# Nanobody mutations against a Clostridiaceae UPF0342 protein

The target was the UPF0342 protein EDD71_105161 from Clostridiaceae, possibly one domain of it. Its site was largely helical, with a mix of nonpolar, polar and charged side chains.

Target sequence: MSVYDKAHELARALKVAPEVVEYKRALDKIKANEKNKKMVDDFRNKQIEMYKLKMEGKEPSKEQMDAINNLMGIISLNSDIREFLGAEMRFSRLWEDIMKILGDAVDIDLDFGQNK

Starting nanobody (VHH, 125 residues): QVQLQESGGGLVQPGGSLRLSCAASGFTVSDYAMGWFRQAPGKEREFVAASIWEIGLTNYADSVKGRFTISTDNAKNTVYLQMNSLNSGDTAVYYCAAGRPGGLFIPLADFYDYWGQGTQVTVSS

This is the structural model for those sequences.
């Protein structure tokens, strides 16, 4: 059986995986509610901002830290957003595990000397 | 094998201080979201403090802000919770928790993958 046949089998398994199905369903709920969508977008922008500071070797200011911590507190009380972020976390862990399995199998150093 | 081991709990008088330790093995604490939670008898586990050391982000429950400080000693792979000005409301079993890297921490237990067994803190006069 070819590598491509096995890749298609994996793709079919992913389509029905609970982590994928639940993530898609939770995402649809978020997109259907403009207030929740806005809140998730704001959260993502704060995440990007924090990672930009890290890449620049900088610490977040008290104001930046307070802003994201306040938003996370509001998000933690919203059941649909909690469900979405939880589903996203579980999907991300599945994806990382699959990528690790594939990377370990081929064992090729594609990112030689690079620090991400 | 990921493991978290809390220590430093005990009996303390109101107004006193304690320092809790969480020794981690099987992962590097600076790569994870590290958190402290607590649970009093008959109550739900509640968020106390968390940090992502790599990006310098810390978060505290309102009830402990200004009294508790989370910190990290990367050489010892250990996270600390310095607890000052303790009162009877702080009596609980304290748990260390770790969440996978790649996201910001949420002050909810559901977002942490690994947990210690807990250490008892008792504040009594």
């Amino acid at each position: 059986m070819s590598v491509y046949d096995k890749a298609h089998e994996l793709a079919r398994a992913l389509k029905v995986a609970p982590e994928v199905v639940e993530y898609k369903r939770a995402l649809d709920k978020i997109k259907a509610n403009e207030k929740n969508k806005k809140m998730v977008d704001d959260f993502r922008n704060k995440q990007i901002e924090m990672y930009k500071l890290k890449m620049e070797g900088k610490e977040p200011s008290k104001e930046q830290m307070d802003a994201i911590n306040n938003l996370m507190g509001i998000i933690s009380l919203n059941s649909d957003i909690r469900e979405f972020l939880g589903a996203e976390m579980r999907f991300s862990r599945l994806w990382e595990d699959i990528m690790k399995i594939l990377g370990d199998a081929v064992d090729i150093d594609l990112d030689f000397g690079q620090n991400k | 094998q990921v493991q978290l081991q809390e220590s430093g709990g005990g009996l303390v008088q109101p107004g006193g201080s304690l320092r809790l330790s969480c020794a981690a093995s099987g992962f590097t604490v600076s790569d994870y979201a590290m958190g402290w939670f607590r649970q009093a008898p008959g109550k739900e586990r509640e968020f106390v403090a968390a940090s992502i050391w790599e990006i310098g982000l810390t978060n505290y429950a309102d009830s402990v802000k200004g009294r508790f400080t989370i910190s990290t000693d990367n050489a010892k792979n250990t996270v600390y919770l310095q607890m000052n000005s303790l009162n009877s409301g702080d009596t609980a079993v304290y748990y260390c928790a770790a969440g996978r890297p790649g996201g910001l921490f949420i002050p909810l237990a559901d977002f942490y993958d690994y947990w210690g067994q807990g250490t008892q803190v008792t504040v009594s006069s």

All structures were modelled, and every statement about binding is a prediction drawn from them, not a measurement. Numbering is sequential along each chain and follows no antibody scheme. A script made each candidate by mutating the reference, the best nanobody so far. The starting design had no reliable pose on the target.

## The CDR3 loop and its CDR2 neighbours

With R100Q and F105W in CDR3, computed binding went down. Neither this candidate nor the start could be placed with confidence, so contacts could not explain the decline.

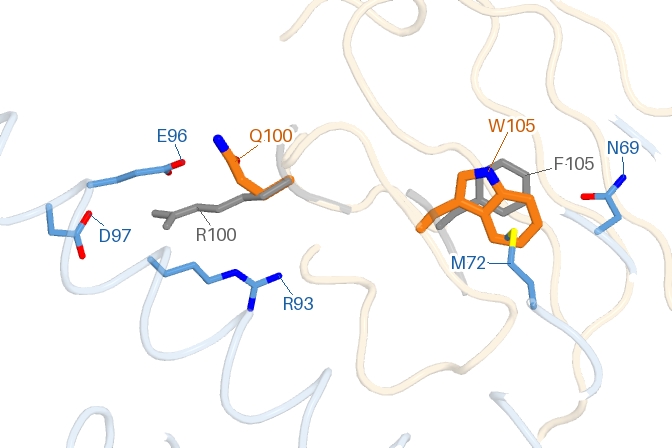
R100Q and F105W near target Asn69, Met72, Arg93, Glu96 and Asp97, with old side chains gray, new ones orange and target residues blue. Dashes in these pictures mark polar contacts in a single prediction; the text counts only contacts that most of the models share.

L104I and D110E, also in CDR3, sent computed binding up, and this candidate became the reference. A credible pose emerged, with Ile104 against target Gln47 and Glu110 in a salt bridge with target Arg82. Isoleucine's branching or glutamate's longer reach may have helped, but their effects were not separated.

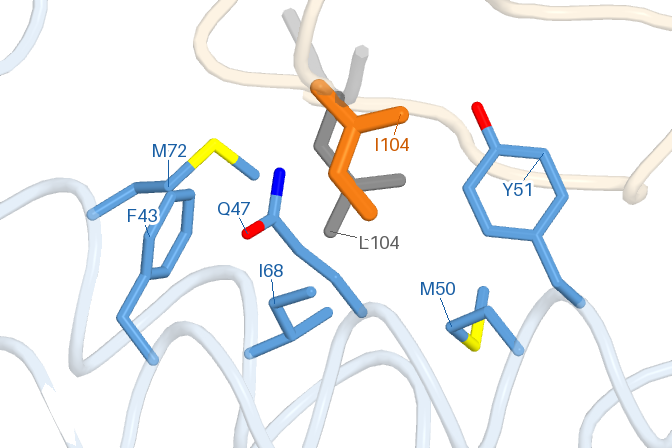
L104I among target Phe43, Gln47, Met50, Tyr51, Ile68 and Met72.

Pairing N59I in CDR2 with R100K drove computed binding sharply down. Asn59 had hydrogen-bonded to target Asn69, while Arg100 had formed a salt bridge with target Asp97 and a backbone hydrogen bond with target Arg93. Isoleucine lacks the amide, and lysine keeps the charge without arginine's broad hydrogen-bonding head. No dependable pose remained.

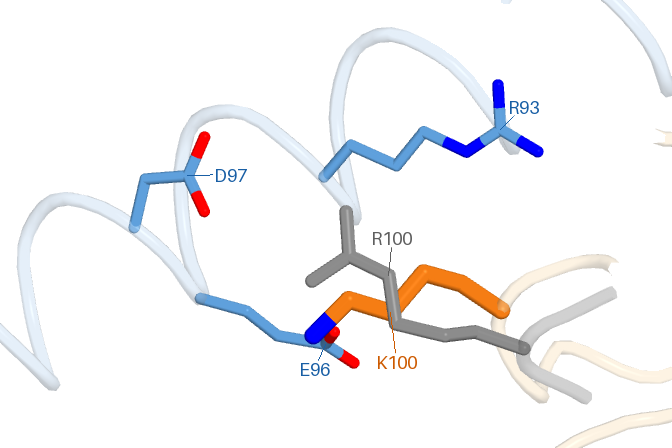
R100K beside target Arg93, Glu96 and Asp97.

After G102Q and G103F in CDR3, computed binding fell steeply. Gly102 had only grazed target Met89 and Ser92, and Gly103 target Gln47. The pose became uncertain, perhaps because the loop needed glycine's flexibility or small size.

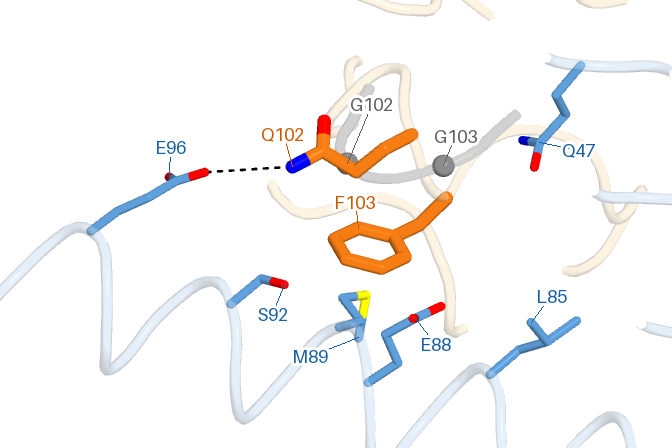
G102Q and G103F near target Gln47, Leu85, Met89 and Ser92.

I106R left computed binding about level, and the reference stayed. Ile106 had brushed target Met72, whereas arginine sat near the similarly charged target Arg93. Binder Leu57 shifted from target Met50 and Met72 to Ile68, Ile104 gained a backbone hydrogen bond to target Gln47, and Glu110 lost its salt bridge. These changes may have cancelled out.

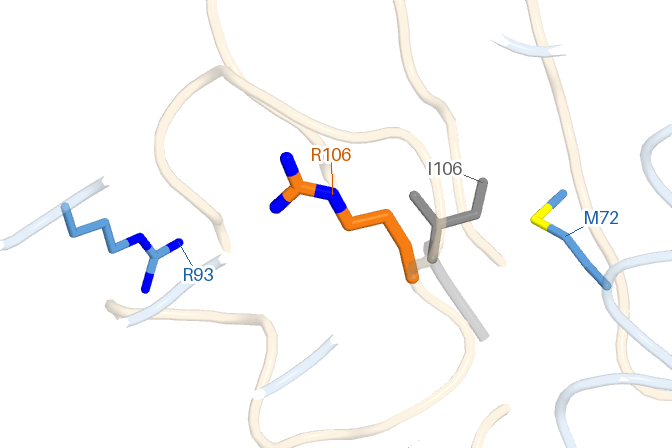
I106R with target Met72 and Arg93.

R100H with I104L took computed binding far down. Arg100 had engaged target Arg93 and Asp97, and Ile104 target Gln47, but this candidate had no settled pose. Histidine, shorter and mostly neutral, may have replaced arginine poorly, though leucine could also have contributed.

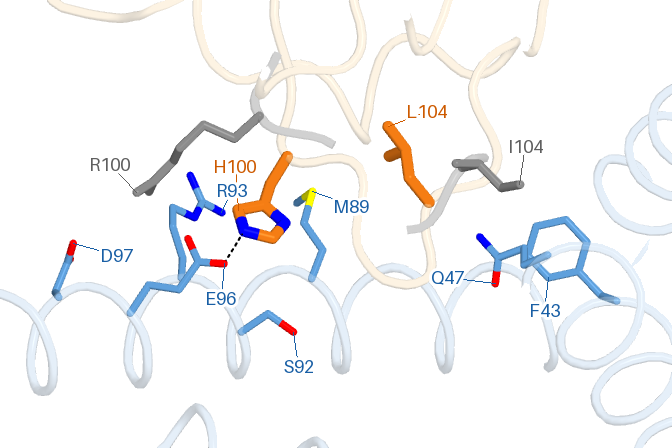
R100H and I104L with target Phe43, Gln47, Arg93, Glu96 and Asp97.

For L57I in CDR2 plus E110F, computed binding also dropped a long way. Leu57 had rested on target Met50 and Met72, and Glu110 had paired with target Arg82. Phenylalanine cannot form that salt bridge, but without a trustworthy pose the cause stayed open.

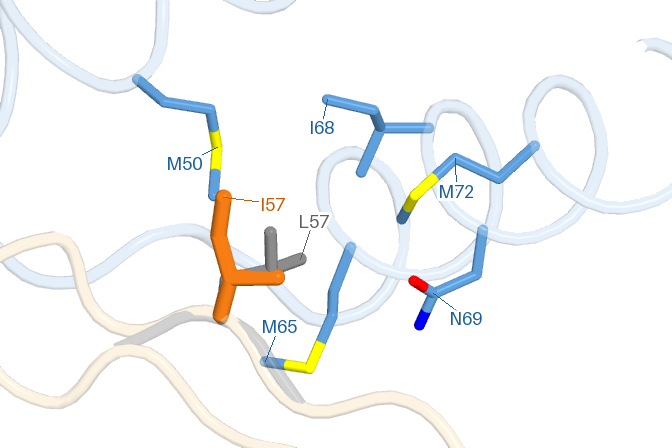
L57I, laid onto the earlier design's pose, near target Met50, Met65 and Met72.

## CDR3 along the target helices

P107I raised computed binding and was carried forward. Proline had scarcely reached target Met72, whereas isoleucine packed against it, as did the neighbouring binder Ile106. This closer nonpolar fit, or a freer backbone, apparently outweighed the contacts lost between binder Leu57 and target Met72 and between binder Phe111 and target Gly86.

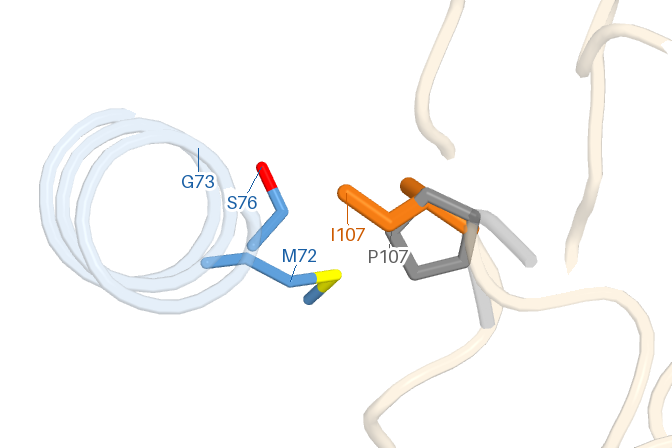
P107I beside target Met72, Gly73 and Ser76.

With I104Q and E110Y, computed binding went down heavily. Ile104 had nestled against target Phe43, Gln47 and Ile68, with Glu110 bridging to target Arg82. The nanobody now sat differently, with Gln104 hydrogen-bonded to target Ser92 and Tyr110 against target Tyr51 and Met55, seemingly a poor exchange.

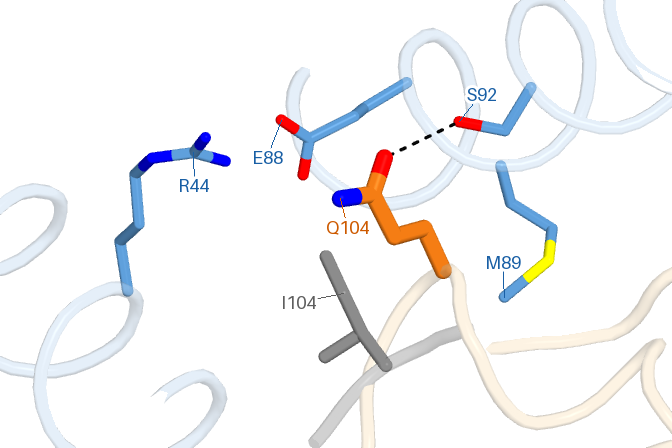
I104Q near target Arg44, Glu88, Met89 and Ser92, with the old binder laid onto the new pose.

W53P in CDR2 and F105Y moved computed binding up, and both were kept. Binder position 53 made no lasting target contact before or after. Phe105 had lain against target Phe43, Met72, Ile75, Ser76 and Leu85; tyrosine, with its added hydroxyl, met target Leu85 and Met89 and hydrogen-bonded to Glu88. Binder Leu57 and Asn59 gained packing on target Met65 and Met72, respectively, and Ile104 a backbone hydrogen bond to target Gln47. Neither mutation could be credited alone.

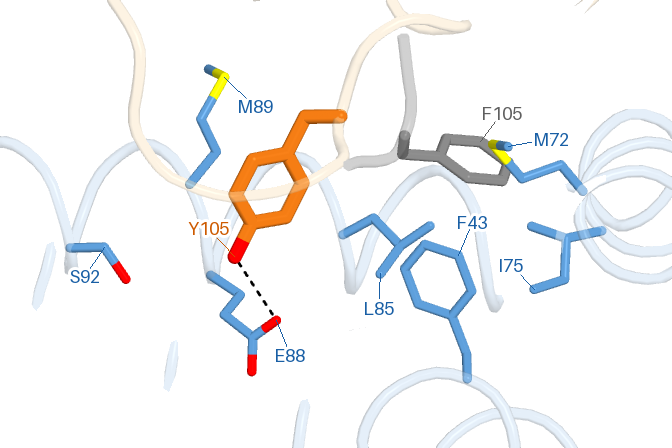
F105Y among target Phe43, Met72, Leu85, Glu88 and Met89.

When G99I and L108D were added, computed binding rose, giving a new reference. Gly99 had no steady partner, and Ile99 only skimmed target Arg93. Leu108 had leaned on target Arg82 and Leu85, whereas aspartate formed a salt bridge with that arginine. Binder Tyr105 also settled against target Phe43, Met72 and Ile75, while binder Asn59 and Ile104 lost some contacts. Charge pairing was a plausible contributor, though it was not isolated.

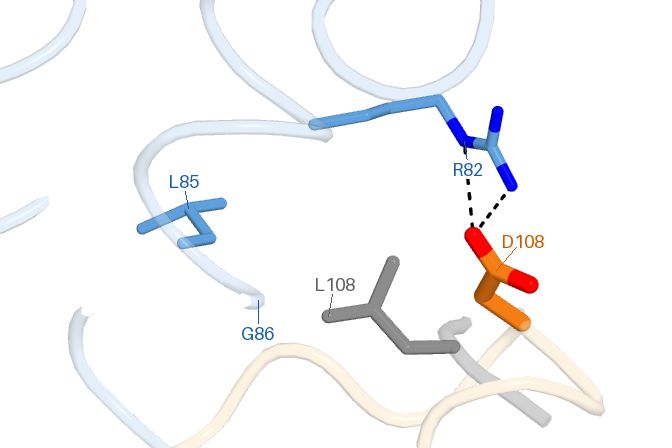
L108D beside target Arg82, Leu85 and Gly86.

## CDR2 and CDR3 across the site

N59I alone brought computed binding sharply down. Asparagine had hydrogen-bonded to target Asn69; isoleucine lay against target Asn69 and Met72 without that bond. Although other contacts shifted too, the result suggested that nonpolar packing could not replace the amide pairing.

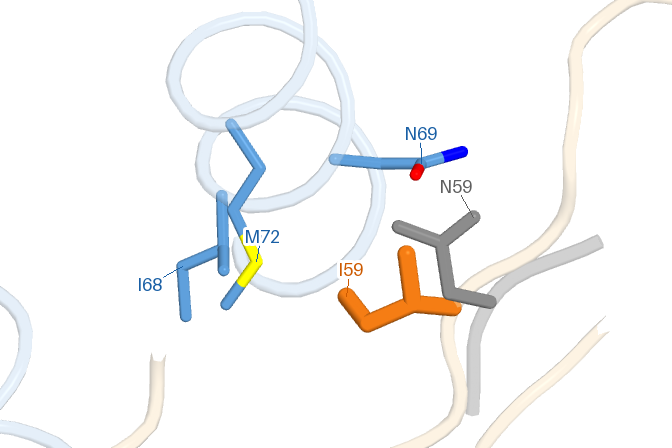
N59I with target Ile68, Asn69 and Met72.

G102H together with F111I lowered computed binding. Gly102's backbone hydrogen bond to target Gln47 gave way to histidine contacts with target Glu88, Met89 and Ser92, including a hydrogen bond to the serine. Phe111 had covered target Leu85, Gly86 and Met89, but isoleucine reached only Met89. Binder Arg100 also lost its salt bridge to target Glu96.

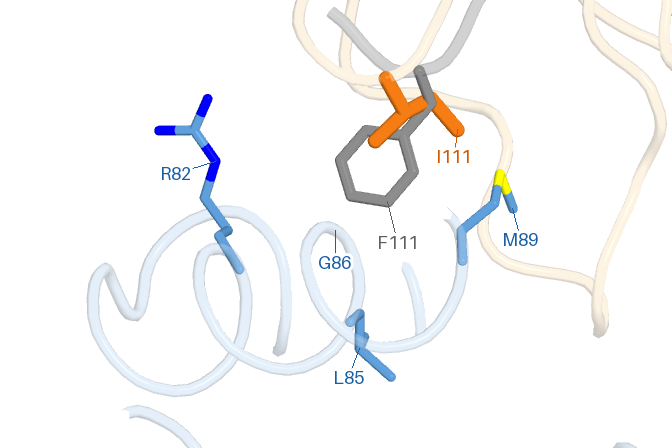
F111I near target Arg82, Leu85, Gly86 and Met89.

I104L and I107E produced a large fall in computed binding. Ile104 had fitted against target Phe43, Gln47 and Ile68, and Ile107 against target Met72 and Ser76. The candidate could not be reliably placed, possibly because a charge beside the methionine was unfavorable or because leucine fitted differently.

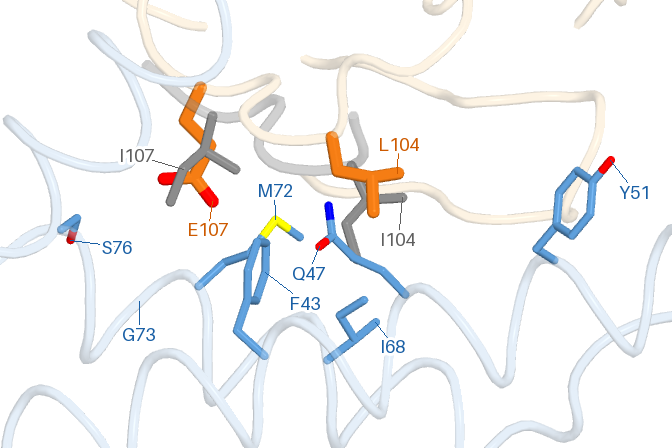
I104L and I107E with target Phe43, Gln47, Ile68, Met72 and Ser76.

Under E54D in CDR2 and I104T, computed binding went down. Binder Asp54 preserved glutamate's packing and salt bridge with target Lys54. Thr104 hydrogen-bonded to target Gln47 but lacked isoleucine's contacts with target Phe43 and Ile68, which made lost nonpolar packing the likelier explanation.

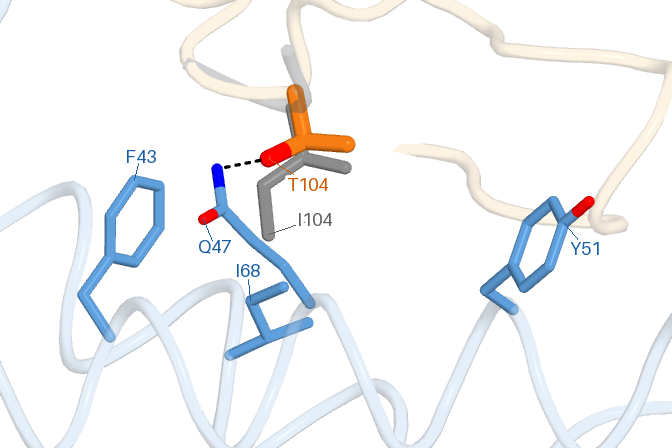
I104T among target Phe43, Gln47, Tyr51 and Ile68.

The CDR2 pair G56D and N59F sent computed binding steeply down. Binder Gly56 had made glancing contact with target Glu59, Pro60 and Met65, so aspartate may have been repelled by the glutamate. Phenylalanine removed the amide that had bonded to target Asn69. No convincing pose remained to distinguish these effects.

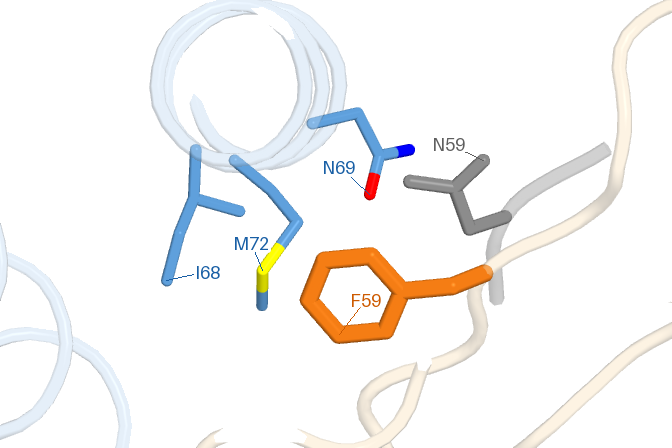
N59F beside target Ile68, Asn69 and Met72.

With F111I by itself, computed binding declined. Isoleucine again kept target Met89 but lost Leu85 and Gly86, suggesting that the flat ring covered this helix better. Binder Ile106 also left target Met72, and Glu110 lost its salt bridge with target Arg82.

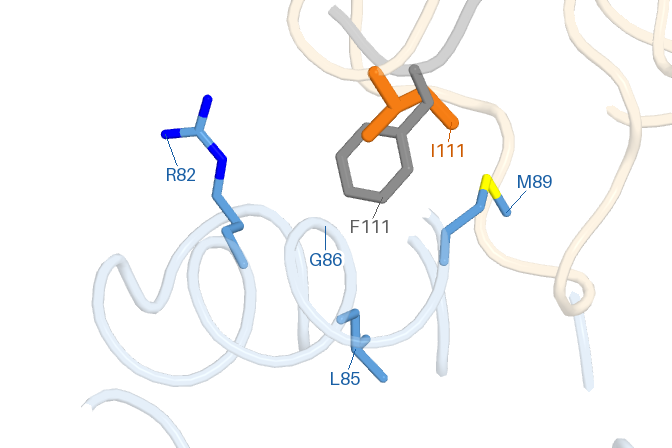
F111I with target Arg82, Leu85, Gly86 and Met89.

R100H and I104L, repeated on the current reference, moved computed binding down. This time a pose held, and Leu104 contacted target Gln47, Met50, Tyr51 and Ile68, though it missed Phe43, which isoleucine had reached. His100 only brushed target Arg93 and lacked arginine's salt bridges to target Glu96 and Asp97, a probable part of the cost.

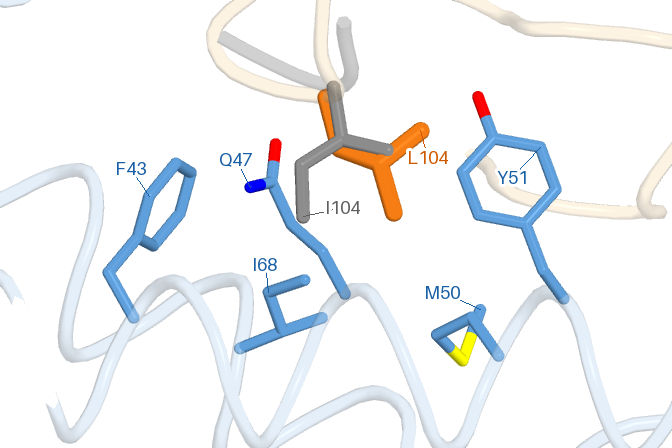
I104L among target Phe43, Gln47, Met50, Tyr51 and Ile68.

## The whole interface

The best design carried W53P, G99I, L104I, F105Y, P107I, L108D and D110E. Its computed binding was far above that of the start, and its interface was predicted with confidence.

Final sequence: QVQLQESGGGLVQPGGSLRLSCAASGFTVSDYAMGWFRQAPGKEREFVAASIPEIGLTNYADSVKGRFTISTDNAKNTVYLQMNSLNSGDTAVYYCAAIRPGGIYIIDAEFYDYWGQGTQVTVSS

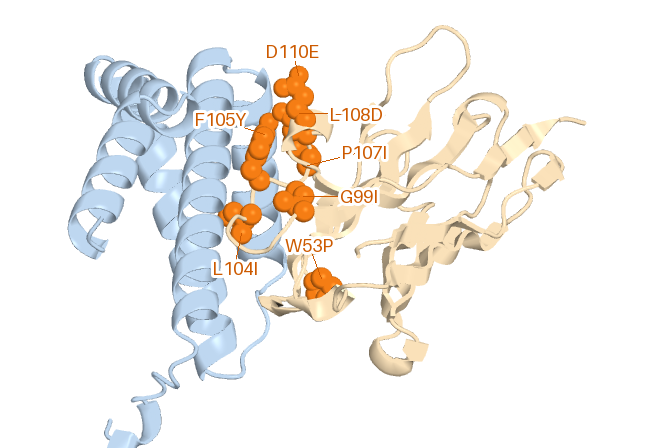
The final complex, with the target pale blue, the binder pale orange and side chains that differ from the start as orange spheres.

The predictions favored a largely nonpolar CDR3 centre: Ile104 against target Phe43, Gln47 and Ile68, and Tyr105, Ile106 and Ile107 around target Met72. An aromatic ring at binder position 111 suited target Leu85, Gly86 and Met89. Complementary charges flanked this centre, with binder Asp108 and Glu110 at target Arg82, binder Arg100 at target Glu96 and Asp97, and binder Asp113 at target Arg93.

In CDR2, the predictions favored an amide at binder Asn59 facing target Asn69, supported by a backbone hydrogen bond from binder Thr58. Binder Ile55 and Leu57 covered target Met50, and binder Glu54 paired with target Lys54.

The clearest binder changes to avoid were isoleucine in place of Asn59 or Phe111, each tested alone. Paired mutations argued, less directly, against replacing Arg100 or Ile104, enlarging the glycines at 56, 102 and 103, or placing an acid at 107 or an aromatic ring at 110.